The target is the GrpE protein of Pseudomonadota.

Target sequence: MTMSSPHSIEDEAVATEATDVATLLSENASLKDRLLRALADAENARRQADRKAEDTRKFAVAELARELLPVIDNLQRVLEARKTAQSSENDALLEGVETTLRLFLQTLERFGVKKIVASGQRFDPSLHEALMEADDASHPPGMVTQVLEDGYMIHDRLLRPARVVVSKKQPPMDQGSIL

Starting binder sequence: SVLEELMREMREALEAYEGRGYSFEEKGEIFLEAFRELMREFRRRNGGREPTPEESFRIIQFLIPALQRFLAS

All structures here, and every rise or fall in binding, are computed predictions that no measurement has confirmed.

In terms of binding the target, tyrosine in place of the binder's Phe35, together with glutamate in place of Gln68, presumably makes the first mutant superior to the starting design. The start has no reliable modelled position on GrpE, but this mutant does. Tyr35, in the binder's second helix, rests against target Leu68. Glu68, in the third helix, lies against target Thr107, hydrogen-bonds to it and forms a salt bridge with target Arg110, which neutral glutamine could not do. Neither substitution can take the credit alone, and both are carried forward in the best design so far.

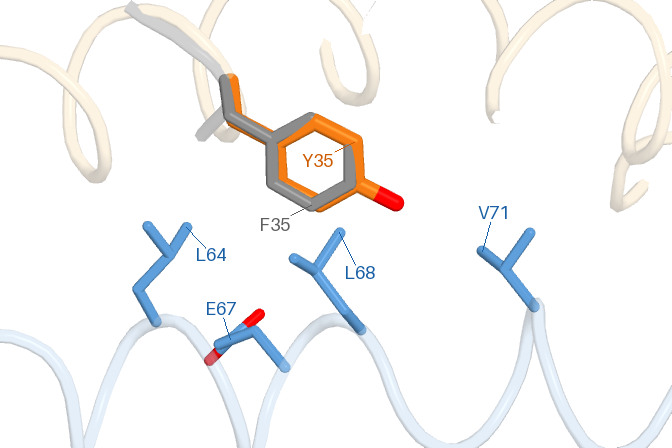
Tyrosine in place of binder Phe35 near target Leu64, Glu67, Leu68 and Val71, with the old side chain gray, the new one orange and target residues blue. Dashes in these pictures mark polar contacts in a single prediction; some don't hold up in repeat predictions, and the text doesn't count them.

If the binder is given arginine in place of Tyr35, binding is predicted to drop sharply. The tyrosine's contact with target Leu68 is gone, and the complex can no longer be modelled with confidence. A flexible, charged side chain is probably a poor replacement for a ring lying on leucine, so Tyr35 stays.

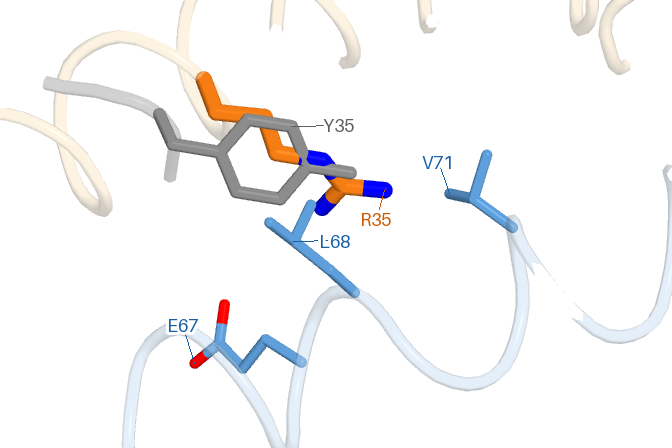
Arginine in place of binder Tyr35, with target Glu67, Leu68 and Val71.

For tyrosine in place of Phe57, in the binder's third helix, the computed call is no real difference. Both rings sit against target Gly96, Val97 and Thr100. Tyrosine also reaches target Leu75, while elsewhere binder Leu67 loses touch with target Phe111. The hydroxyl seems tolerated without being useful, and Phe57 remains.

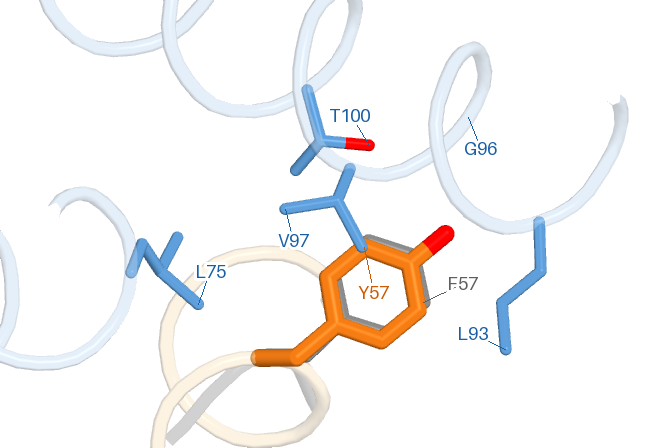
Tyrosine in place of binder Phe57, with target Leu75, Leu93, Gly96, Val97 and Thr100.

Our model suggests that methionine in place of the binder's Leu63 greatly enhances recognition of the target. From the third helix, leucine only grazes target Leu68 and Phe104. Methionine settles against both, and binder Ile59 gains a contact with target Val71. The longer, unbranched side chain plausibly reaches a hydrophobic surface that leucine falls short of. Met63 joins the best design so far.

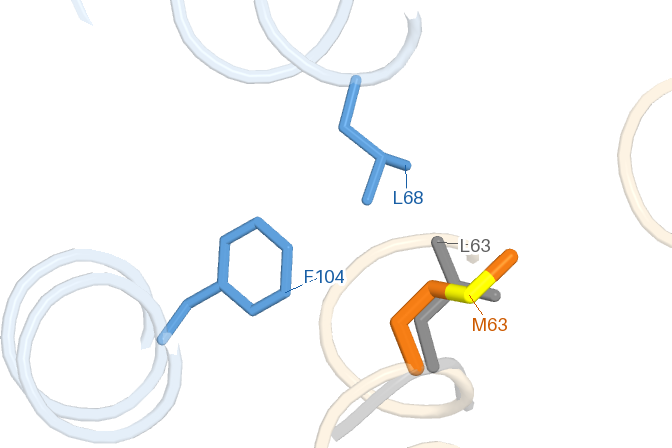
Methionine in place of binder Leu63, with target Leu68 and Phe104.

With alanine in place of Ile60, on the same binder helix, predicted binding improves greatly. Isoleucine touches target Val71, Ile72, Leu75 and Phe104, whereas alanine keeps only Phe104, and binder Leu67 now meets target Thr107. Losing contacts can evidently be worthwhile. One reading is that the branched isoleucine crowds this spot, and a methyl group lets the whole helix seat better. Ala60 is carried forward.

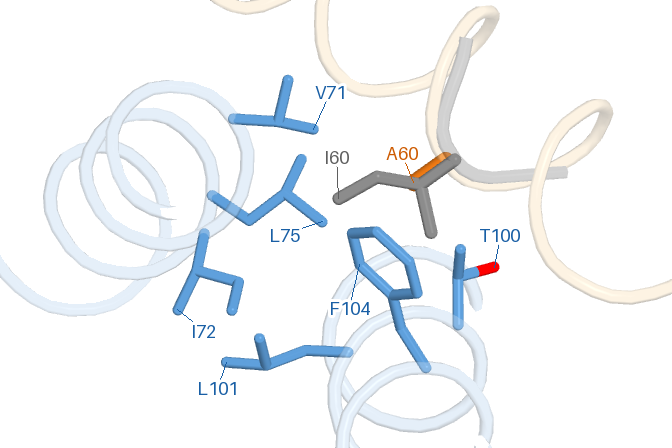
Alanine in place of binder Ile60, with target Val71, Ile72, Leu75, Thr100, Leu101 and Phe104.

Tyrosine in place of Met63 presumably leaves the binder far inferior to the best design so far. Where methionine fits against target Leu68 and Phe104, tyrosine yields no dependable model of the complex. Taken with the leucine result, this suggests that the site needs reach and flexibility, and cannot house a broad, rigid ring. Met63 stays.

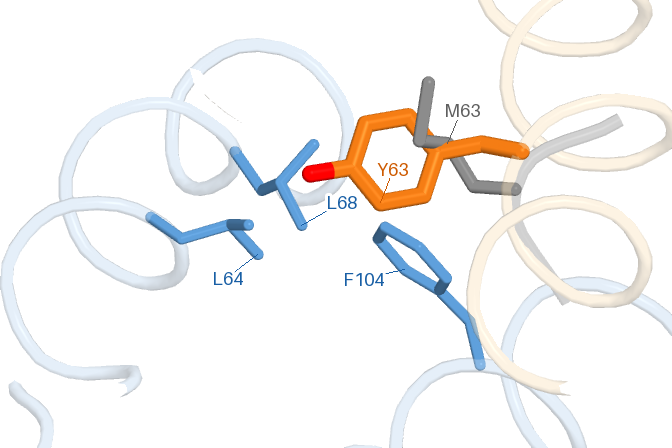
Tyrosine in place of binder Met63, with target Leu64, Leu68 and Phe104.

If isoleucine is put in place of Leu71, near the end of the binder's third helix, binding is expected to stay about flat. Either side chain rests on target Phe111. The two are equal in size and similarly hydrophobic, and the position of the branch appears to matter little here. Leu71 is retained.

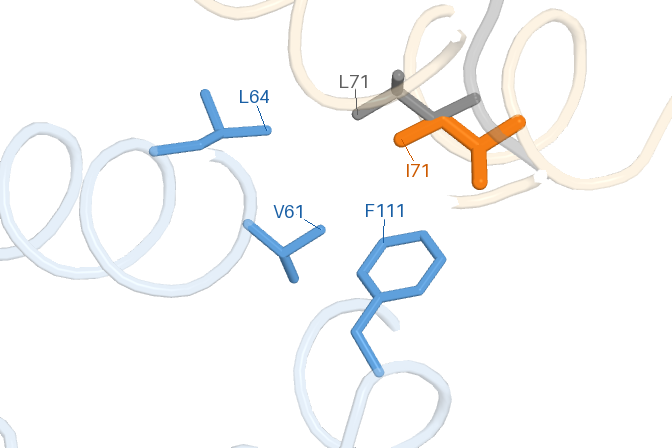
Isoleucine in place of binder Leu71, with target Val61, Leu64 and Phe111.

For asparagine in place of the binder's Ser56, combined with isoleucine in place of Ala60, the predicted verdict is much worse. Serine, in the third helix, touches target Val71 and Asn74 and hydrogen-bonds to the latter. Asparagine keeps only Val71, while Ile60 adds target Val71 and Leu75 to its Phe104 contact. Further off, binder Phe24 leaves target Val61, binder Tyr35 leaves target Glu67, and the backbone of binder Pro51 loses its hydrogen bond to target Asn74. Such scattered losses suggest that the added bulk shifts the binder. This agrees with the earlier preference for alanine, although Asn56 may share the blame. Neither substitution is kept.

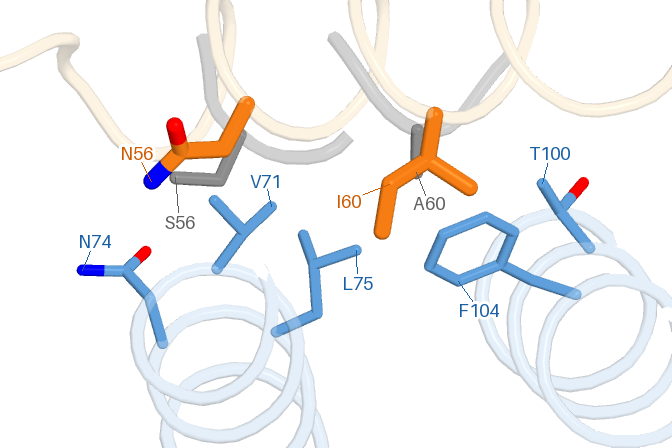
Isoleucine in place of binder Ala60 and asparagine in place of Ser56, with target Val71, Asn74, Leu75, Thr100 and Phe104.

The model suggests that asparagine in place of the binder's Glu25, along with threonine in place of Ile64, hardly affects recognition. In the second helix, Asn25 touches target Thr56 and Ala60 just as glutamate does. In the third, the smaller, more polar Thr64 keeps target Leu103 but gives up Phe104, and binder Phe57 slips off target Leu75. These contacts may be dispensable, or the substitutions may offset each other. Glu25 and Ile64 remain.

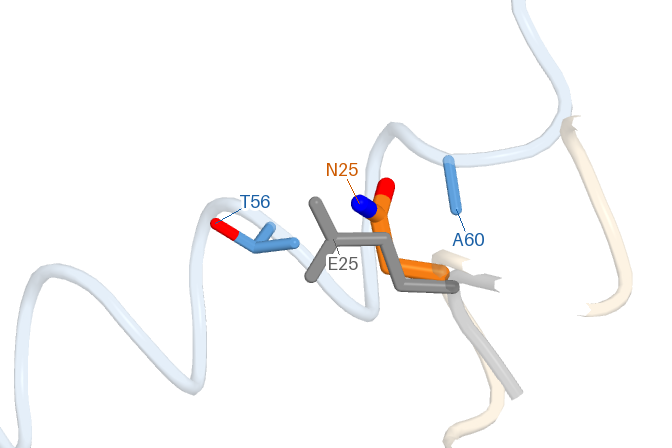
Asparagine in place of binder Glu25, with target Thr56 and Ala60.

Binding with tyrosine in place of Phe57, now in a binder carrying Met63 and Ala60, is tentatively predicted to be unchanged. Here both rings contact target Leu75, Gly96, Val97 and Thr100. The shared aromatic ring apparently does the work, and Phe57 again stays.

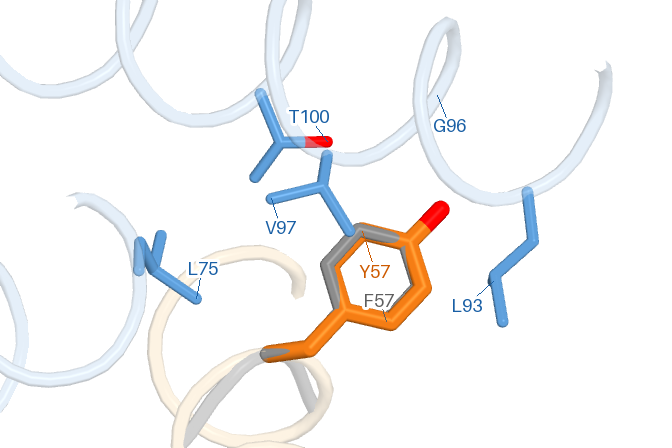
Tyrosine in place of binder Phe57, with target Leu75, Leu93, Gly96, Val97 and Thr100.

As a partner for GrpE, the mutant with tyrosine in place of binder Glu25 is presumably on par with the best design so far. Tyrosine keeps target Thr56 and trades target Ala60 for Arg57. With acidic, amide and aromatic side chains all faring alike, this position seems to ask for little. Glu25 is left as it is.

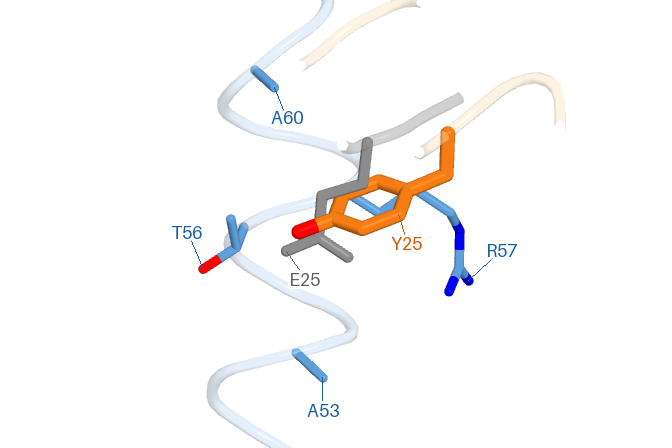
Tyrosine in place of binder Glu25, with target Ala53, Thr56, Arg57 and Ala60.

If the binder takes arginine in place of both Pro53 and Phe57, binding is expected to fall steeply. Pro53, at the start of the third helix, lies on target Val78, and Phe57 covers the patch around target Leu75 and Val97. With the arginines, no trustworthy arrangement of the two proteins emerges. Long, charged side chains probably suit these largely nonpolar surfaces badly, though their separate effects are unknown. Both are discarded.

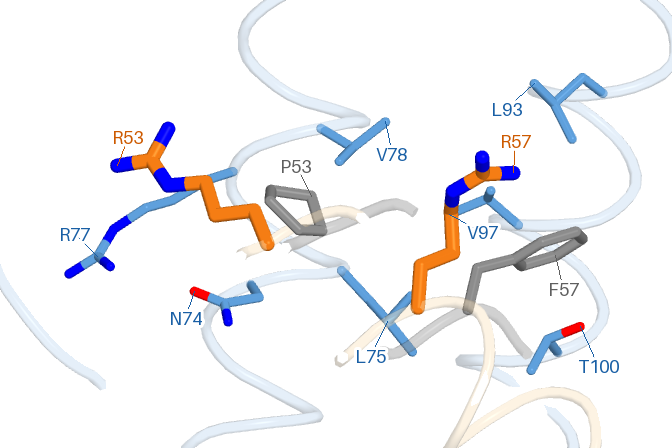
Arginine in place of binder Phe57 and Pro53, with target Asn74, Leu75, Arg77, Val78, Leu93, Val97 and Thr100.

Alanine in place of the binder's Ser56, paired with glutamate in place of Phe57, also draws a computed call of much worse. Alanine still touches target Asn74, but it has no hydroxyl for the hydrogen bond and loses target Val71. Glutamate loses target Gly96 and brings a charge against target Leu75, Val97 and Thr100. Either the missing bond or the poorly accommodated charge could be responsible. Ser56 and Phe57 stay.

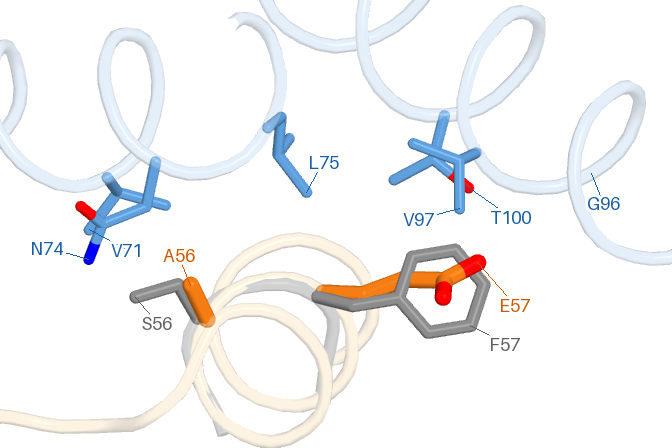
Glutamate in place of binder Phe57 and alanine in place of Ser56, with target Val71, Asn74, Leu75, Gly96, Val97 and Thr100.

Our model suggests that leucine in place of the binder's Tyr35 severely hinders recognition. In the best design so far, tyrosine spans target Glu67 and Leu68, but with leucine the binder's placement becomes uncertain. Since arginine also fares badly, neither hydrophobicity nor length alone seems sufficient. The flat ring with its polar tip may suit this boundary between charged and nonpolar surface. Tyr35 is kept.

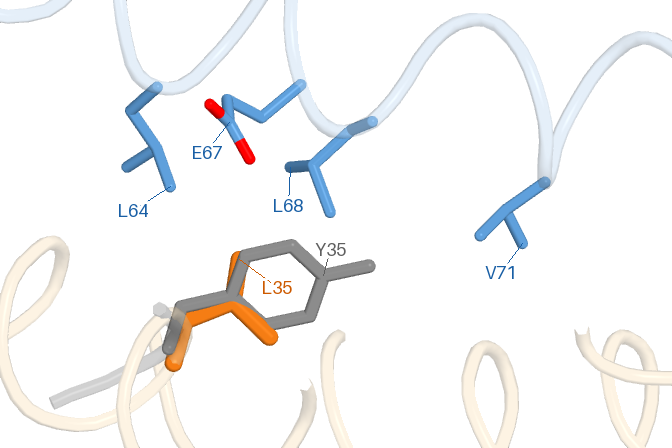
Leucine in place of binder Tyr35, with target Leu64, Glu67, Leu68 and Val71.

With methionine in place of Leu32, in the binder's second helix, predicted binding is greatly reduced. Both side chains touch target Glu63 and Leu64, so the local contacts do not explain the drop. Elsewhere, binder Arg36 no longer lies against target Glu67, binder Ser56 leaves target Val71, and the backbone hydrogen bond from binder Pro51 to target Asn74 disappears. Methionine may nudge the binder out of position, and Leu32 remains.

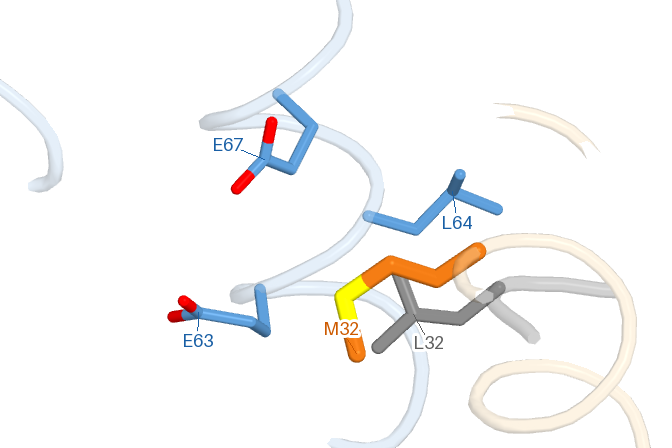
Methionine in place of binder Leu32, with target Glu63, Leu64 and Glu67.

Glutamate in place of Gln61 presumably leaves the binder level with the best design so far in binding GrpE. From the third helix, either residue only brushes target Thr100, so the new charge probably has little to interact with. Gln61 stays.

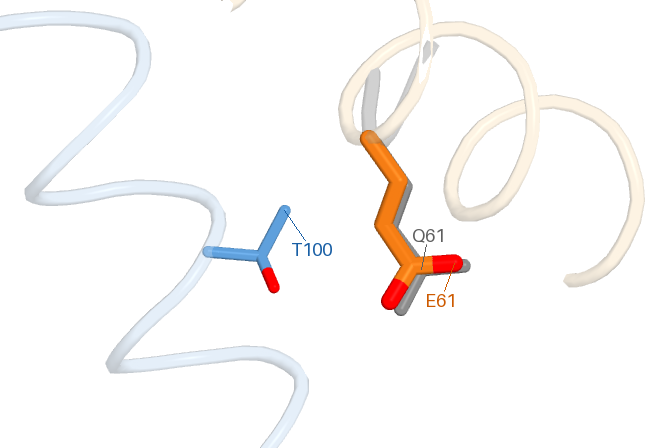
Glutamate in place of binder Gln61, with target Thr100.

The best design overall carries Tyr35, Ala60, Met63 and Glu68. It is predicted to bind far better than the start, with a confidently modelled interface.

Final binder sequence: SVLEELMREMREALEAYEGRGYSFEEKGEIFLEAYRELMREFRRRNGGREPTPEESFRIAQFMIPALERFLAS

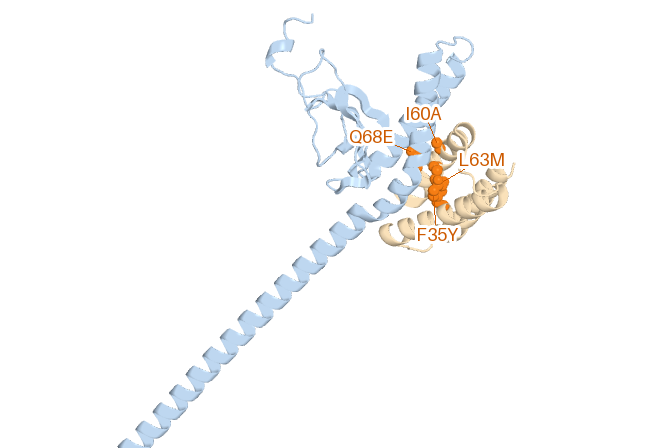
The whole final complex, with the target pale blue, the binder pale orange and the side chains that differ from the start as orange spheres.

The predictions favor a binder that lays two helices across GrpE's largely hydrophobic helical surface, with side chains sized to fit. At the center, they favor a small alanine at binder position 60 against target Phe104, and a flexible methionine at 63 reaching target Leu68 and Phe104. Position 35 does best with tyrosine over target Glu67 and Leu68, position 32 with leucine by target Leu64, and position 57 with either phenylalanine or tyrosine over target Leu75 and Val97. Binder Phe24 and an aliphatic residue at 71 cover target Phe111.

Polar contacts border this core, though none is tested in isolation. Binder Glu68 pairs with target Arg110 and Thr107, binder Arg36 forms salt bridges with target Glu63 and Glu67, and binder Ser56 and the Pro51 backbone hydrogen-bond to target Asn74. Binder positions 25 and 61 appear tolerant.

The predictions argue against isoleucine at binder position 60, leucine or tyrosine at 63, arginine or leucine at 35, and methionine at 32. Less firmly, because the evidence comes from paired substitutions, they discourage charges at 53 and 57 and replacing Ser56.